The binder covered a patch on a ParE-like toxin domain-containing protein from Aeromonas: a loop carrying a glycine, a leucine and an arginine, plus the start of a neighbouring helix. It was a 77-residue minibinder that met this surface with its third and fourth helices. All structures and binding changes here came from computer predictions, not measurements.

Target sequence: MRGLMDNTTKGNAMDGFRCIGRIPAAIQEKAASLLTSQRPRRLTHCRADVIDVGLRYRLFRPLKSREFQLMTHERYNTAVSRNRR

Starting binder: PAAAEGRRRLSRGEKEARLARLEAVLEEAVRRGKMSEREKEAWLRFLRYKLISVKLTKAQDDKVVRQAIEEVRLLMQ

Predicted complex (target, then binder):
């Protein structure tokens, strides 16, 4: 069983997300909502969790990290490349 | 079947027409001071990749177009 904590973001309630670079406020609000309402997908090659925030933004959390990072899709591609194993 | 149109692939010309529409939306955002020229160019690079380089069906391309317009309009609020 997957041991779901998806009924709250509180599995580690001290952590939310951190913005990497300038992110429009409306996108931050959408990210906050998605973080509480969506199950992240696991990246096979990167060992990280991801939530899509519209087309051009991503919430990205390497499994080693406690918090999601909100960033543009372009920065996300760089982060994924750096976090490969 | 009624959804067969959505499964076809757009021609390059049809994709370019959609990019032109999206560029007009982005240009309006810049004109209104809600987006920089640099941000507009980043959007266009991303959209060209999604619509031209990724081989999607018509339904998938039109979803990208709708989502892009929605997201840009959200930024203009």
């Amino acid at each position: 069983m997957r041991g779901l904590m998806d009924n709250t973001t509180k599995g580690n309630a001290m952590d939310g997300f951190r913005c990497i670079g300038r992110i429009p406020a409306a996108i931050q609000e959408k990210a906050a909502s998605l973080l509480t309402s969506q199950r992240p997908r696991r990246l096979t090659h990167c060992r990280a969790d991801v939530i899509d925030v519209g087309l051009r933004y991503r919430l990205f959390r390497p499994l080693k990290s406690r918090e999601f990072q909100l960033m543009t899709h372009e920065r996300y591609n760089t982060a994924v490349s750096r976090n490969r194993r | 079947p009624a959804a067969a149109e959505g499964r076809r692939r757009l021609s390059r010309g049809e994709k370019e027409a959609r990019l032109a529409r999206l560029e007009a939306v982005l240009e309006e955002a810049v004109r209104r001071g809600k987006m920089s020229e640099r941000e507009k160019e980043a959007w266009l690079r991303f959209l060209r990749y999604k619509l031209i380089s990724v081989k999607l069906t018509k339904a998938q391309d039109d979803k990208v177009v709708r989502q892009a317009i929605e997201e840009v309009r959200l930024l203009m609020q």

Each mutant was compared with its parent, the best design up to that point.

## Mutant 1: E39R/F46L

On the binder's helix 3, E39 formed a salt bridge with target R56, and F46 lay against target L55, R56 and H73. The mutant was predicted to bind far more weakly than the parent. No reliable pose emerged, and the charge reversal could not be separated from the lost aromatic ring.

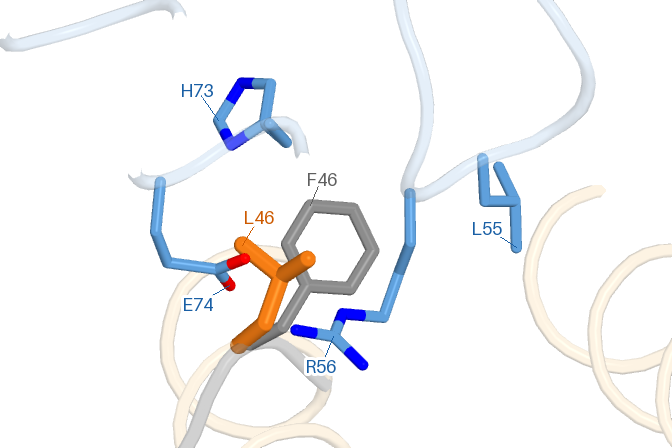
F46L overlaid on the parent's pose near target L55, R56, H73 and E74, with the old side chain gray, the new one orange and target residues blue. Each close-up shows one of several predicted models, with close polar atoms joined by dashes; some don't hold up in repeat predictions, and the text doesn't count them.

## Mutant 2: A42I/E71S

Binder A42 only grazed target R56, while E71, on helix 4, rested on target G54 and hydrogen-bonded to the L55 backbone. Versus the parent, predicted binding was much worse, with no dependable pose. Serine may have been too short to reach the loop, or isoleucine too bulky.

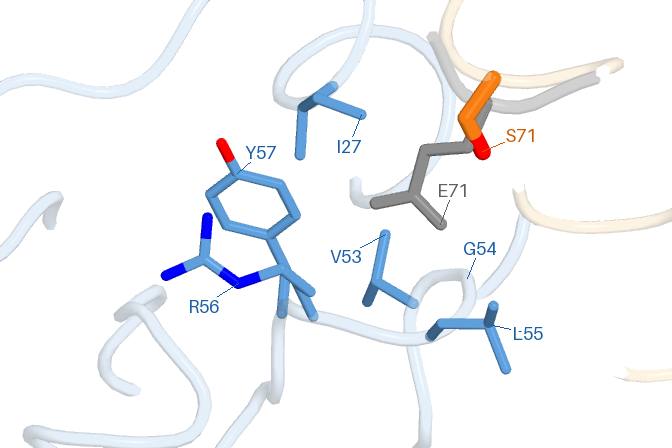
E71S overlaid on the parent's pose near target G54, L55 and R56.

## Mutant 3: E39Y/E71S

These mutations replaced the glutamates that met target R56 and the L55 backbone. Together they sharply reduced predicted binding. The binder could not be placed with confidence, and either lost carboxylate might have been responsible.

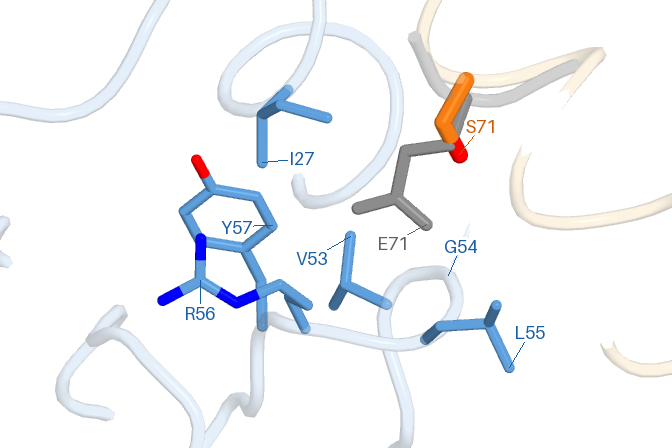
E71S overlaid on the parent's pose beside target G54, L55 and R56.

## Mutant 4: E71R

Only the glutamate bonded to the target's L55 backbone was changed. What followed was a large impairment in computed binding, without a credible pose. A carboxylate can accept hydrogen bonds from backbone NH groups and arginine's side chain cannot, which probably contributed.

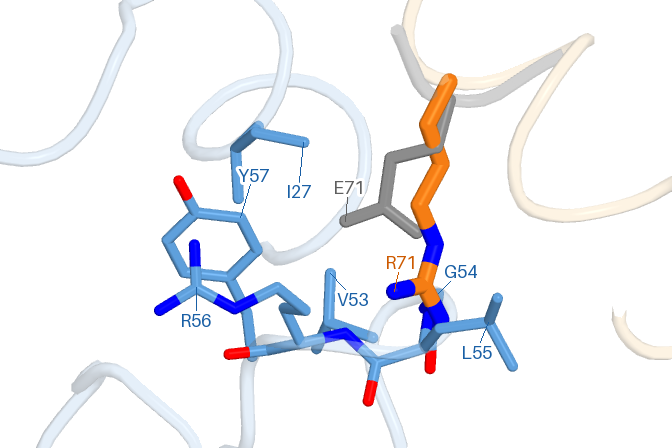
E71R overlaid on the parent's pose near target G54, L55 and R56.

## Mutant 5: E39R/L74F

Binder E39 paired with target R56, and binder L74 sat against A26 on the target's helix. Following these mutations, the binder was expected to bind much more weakly. With no trustworthy pose, neither the reversed charge nor the larger ring could be singled out.

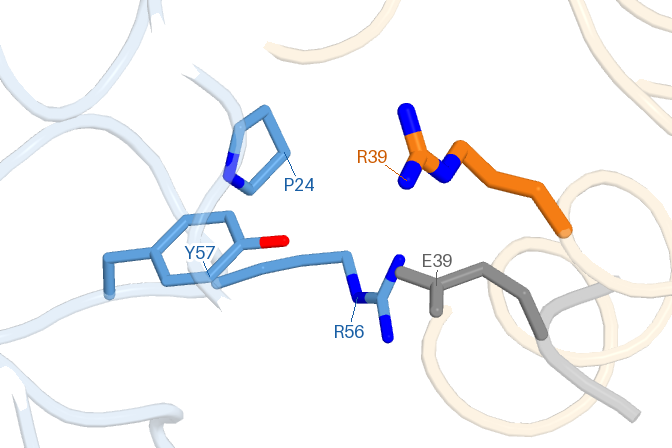
E39R with target P24, R56 and Y57.

## Mutant 6: E39D

This shortened the binder's salt-bridge partner for target R56 by one carbon. The prediction was that binding stayed roughly flat, and the parent was kept. D39 only brushed R56, suggesting that a close salt bridge from this position was dispensable.

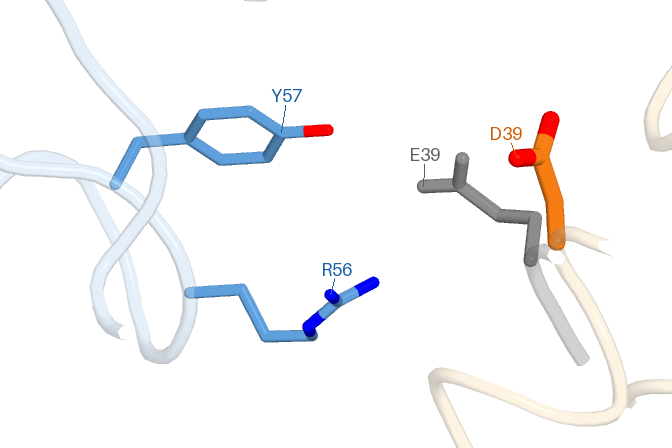
E39D with target R56 and Y57.

## Mutant 7: Q67E

Binder Q67, on helix 4, leaned on target L55. The mutant was predicted to bind more strongly and became the parent. E67 kept the same contact, so packing did not explain the gain. The added negative charge may have suited a surface bearing target R56 and K30.

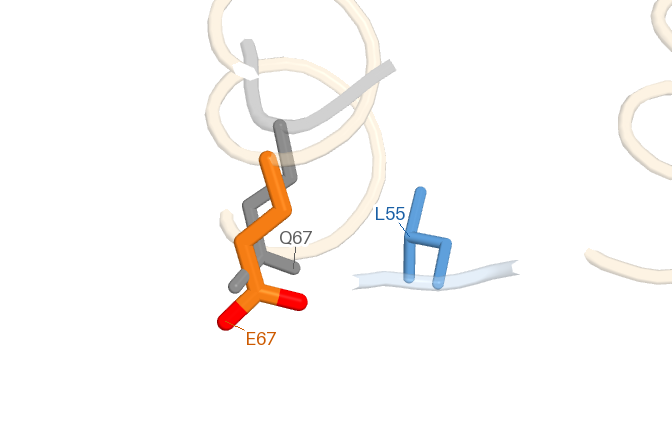
Q67E with target L55.

## Mutant 8: F46I/L74I

Binder F46 covered target L55, R56 and H73, and binder L74 touched target A26. Versus the new parent, modelled binding was far worse, and the pose was uncertain. Isoleucine branches close to the backbone, so it may have fitted either helical site poorly despite being hydrophobic.

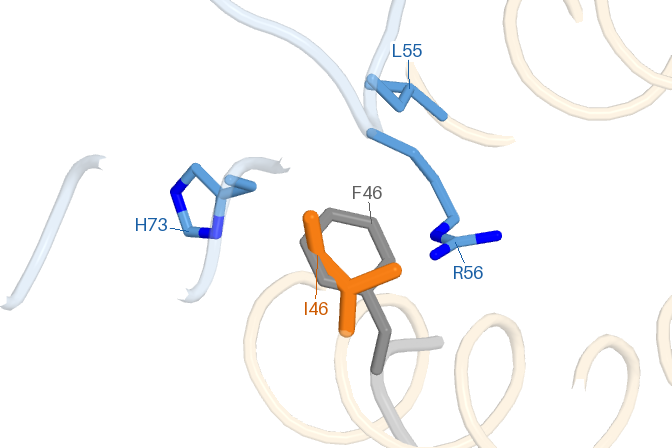
F46I with target L55, R56 and H73.

## Mutant 9: V25I/W43F

Binder V25, on helix 2, had no consistent target contact, whereas W43 lay against target R56. The pair reduced predicted binding.

I25 stayed out of the interface, and F43 touched target L55 as well as R56. Binder V64 also reached L55, while E71 gave up its packing on G54 and L55 and took over the R56 salt bridge from E39. The smaller ring plausibly let the interface shift, though V25I was not tested separately.

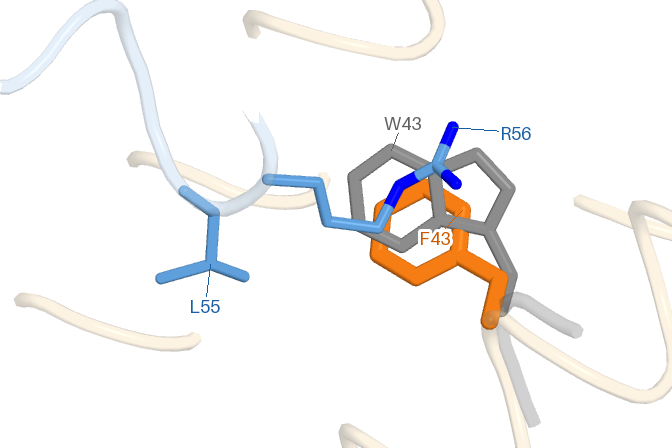
W43F with target L55 and R56.

## Mutant 10: E71Q/L74E

In this parent, binder E71 rested on target G54 and L55 and hydrogen-bonded to the backbone of L55 and R56. Binder L74 met target A26. The computed result was a severe impairment, with no reliable pose. Neutralising the glutamate or putting a charge against the alanine could each have been costly.

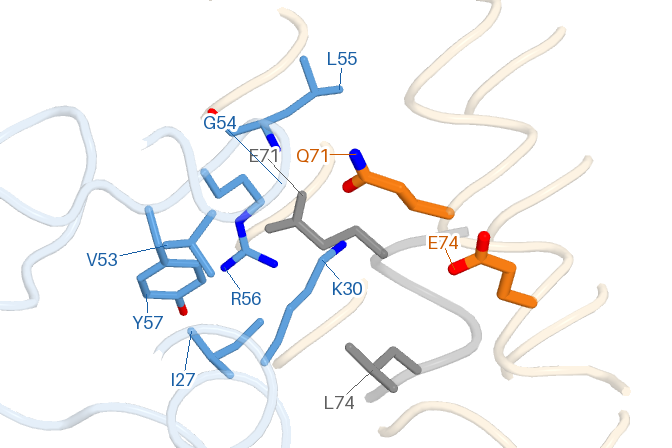
E71Q/L74E with target I27, K30, G54, L55 and R56.

## Mutant 11: A42D

Binder A42 made only glancing contact with target R56. After the mutation, the binder was expected to bind about as strongly as before, so the parent stayed. D42 still hardly reached R56, while E39 lost its salt bridge and E71 its packing on target L55. The added acid apparently found no firm partner.

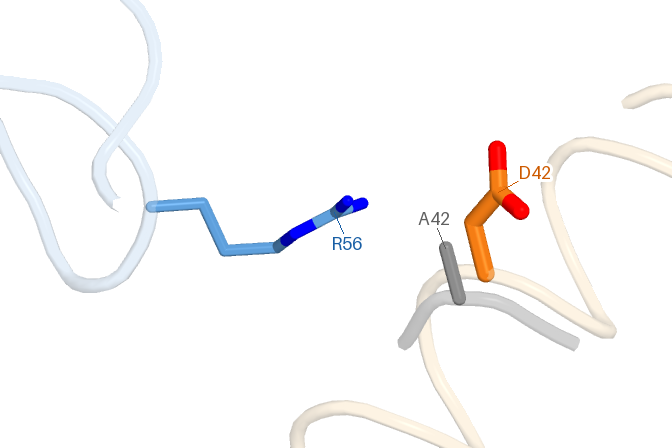
A42D with target R56.

## Mutant 12: E67Q/E71D

Binder E67 lay on target L55, and E71 held the backbone of the same loop. Predicted binding was down. Q67 still touched L55. D71 kept the G54 contact and L55 hydrogen bond and gained a salt bridge with target K30, but lost the L55 packing and R56 backbone bond. Since E67Q undid an earlier gain, the shorter acid was not necessarily to blame.

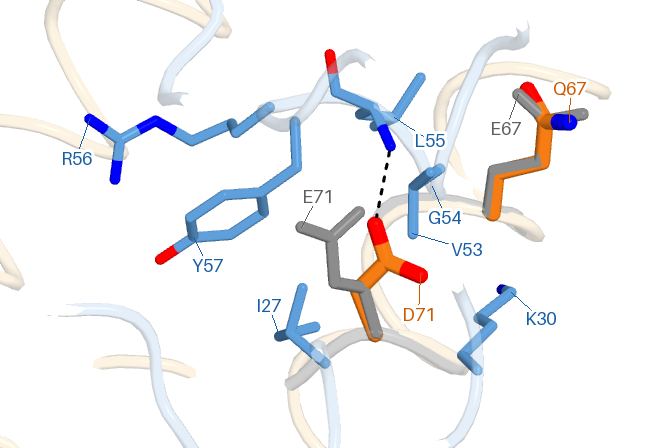
E67Q/E71D with target K30, G54, L55 and R56.

## Mutant 13: E39A

This trimmed the binder glutamate that paired with target R56 to a methyl group. The mutant was predicted to bind far more weakly and had no convincing pose. The lost salt bridge was an incomplete explanation, since mutants 6 and 11 had shed it at no clear cost. Perhaps the position needed a polar side chain.

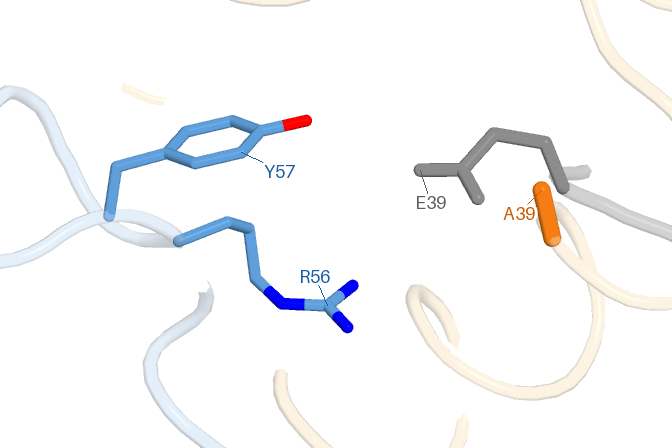
E39A with target R56 and Y57.

## Mutant 14: E39D/W43Y

Both original binder residues contacted target R56, E39 through charge and W43 through packing. Versus the parent, computed binding was much worse, with no dependable pose. E39D alone had been neutral in the starting design, so suspicion fell on W43Y or the combination. Tryptophan's broad ring may have supported the arginine better.

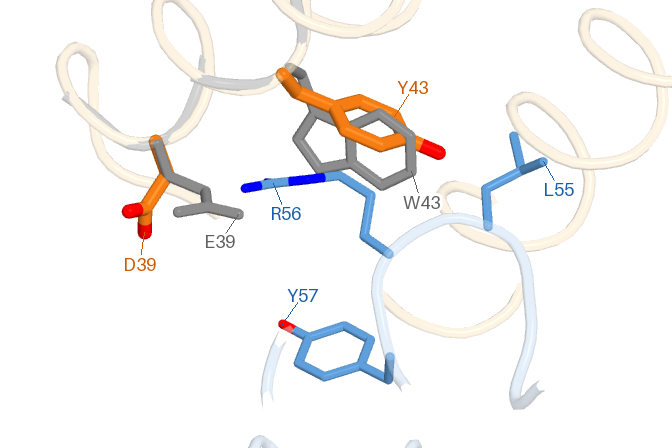
E39D/W43Y overlaid on the parent's pose near target L55, R56 and Y57.

## Mutant 15: F46W/A68S

Binder F46 sat against target L55, R56 and H73, and A68 just skimmed L55. These mutations greatly reduced predicted binding and left the pose unresolved. Tryptophan may have crowded the site, although serine, being polar and less helix-friendly than alanine, could also have contributed.

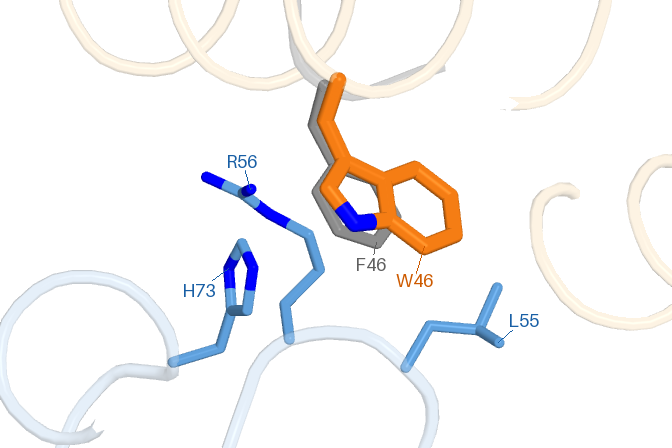
F46W with target L55, R56 and H73.

## Mutant 16: E39R/L75E

Binder E39 paired with target R56, and L75, near the end of helix 4, rested on target P24 and I27. What followed was an enhancement of predicted binding, and this mutant became the parent.

R39 hydrogen-bonded to target Y57, despite sitting near the like-charged R56. E75 kept the P24 contact, left I27, and both packed against and hydrogen-bonded to Y57. Binder E71 also gained contact with Y57 and binder L74 with I27, while F46 lost target H73.

Engaging the tyrosine probably outweighed the lost salt bridge, though neither mutation was tested alone. E39R had appeared in mutants 1 and 5, so its effect seemed to depend on the rest of the binder.

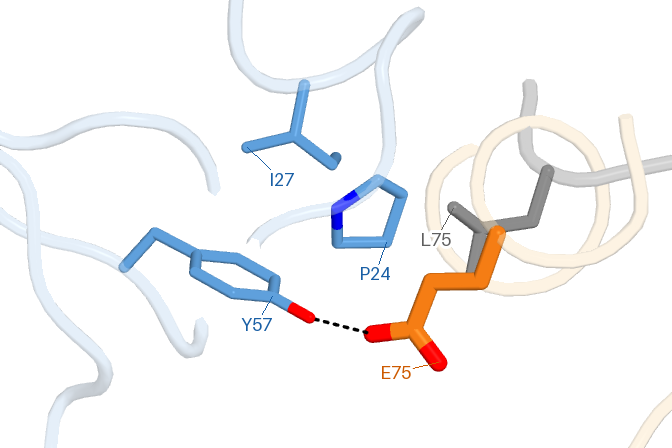
L75E with target P24, I27 and Y57.

## Mutant 17: A42D/R73E

Binder A42 grazed target R56, and binder R73 had no lasting target contact. Following these mutations, the binder was predicted to bind more strongly, and both were kept.

D42 formed a salt bridge with R56, although it also approached the target's like-charged E74. Binder E73 remained off the interface. A42D had been neutral beside E39, so with arginine at 39 it may have filled a vacant role as R56's partner. R73E could also have helped by making the binder more negative.

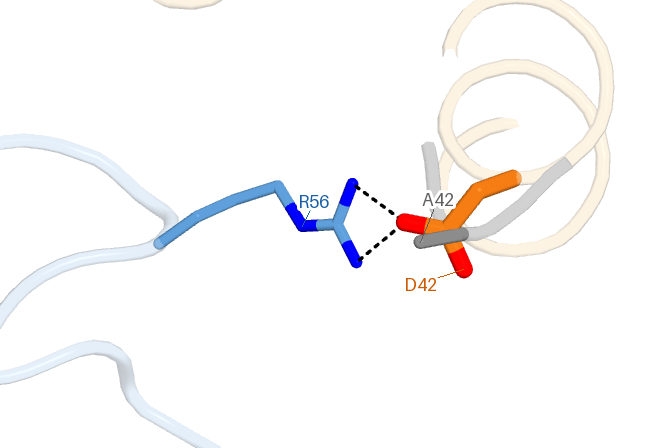
A42D with target R56.

## What this target wants

The best design was mutant 17, carrying E39R/A42D/Q67E/R73E/L75E. It had a confidently modelled interface and was predicted to bind far better than the start.

Final binder: PAAAEGRRRLSRGEKEARLARLEAVLEEAVRRGKMSERRKEDWLRFLRYKLISVKLTKAQDDKVVREAIEEVELEMQ

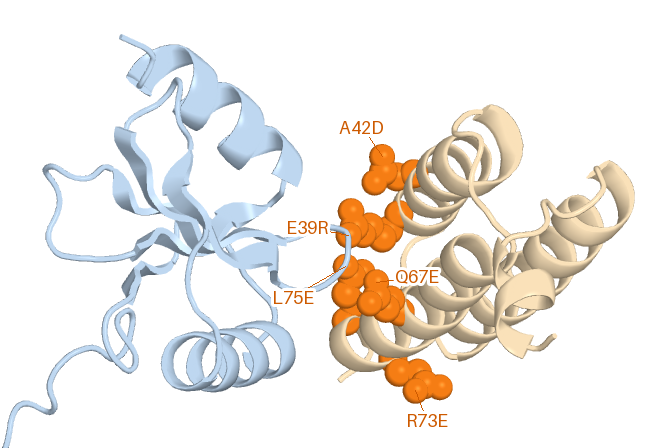
The final complex, with the target pale blue, the binder pale orange and side chains that differ from the start as orange spheres.

The predictions favored an interface centred on the target's G54–R56 loop. Binder E71 hydrogen-bonded to its backbone, W43 and F46 supplied aromatic faces against R56 and L55, and glutamate beat glutamine at binder position 67. Target R56 was best served in a design with aspartate at binder position 42.

Beside the loop, the predictions favored a hydrogen-bonding glutamate at binder position 75 for target Y57, introduced together with R39. Binder L74 covered target A26 and I27, with Q77 also resting on A26.

The changes to avoid were arginine at binder position 71 and alanine at 39, each strongly disfavored alone. Every replacement of binder W43, F46, E71 or L74 came in a mutant with weaker predicted binding. Most of those were double mutants, so the case for keeping these four residues was consistent but largely indirect.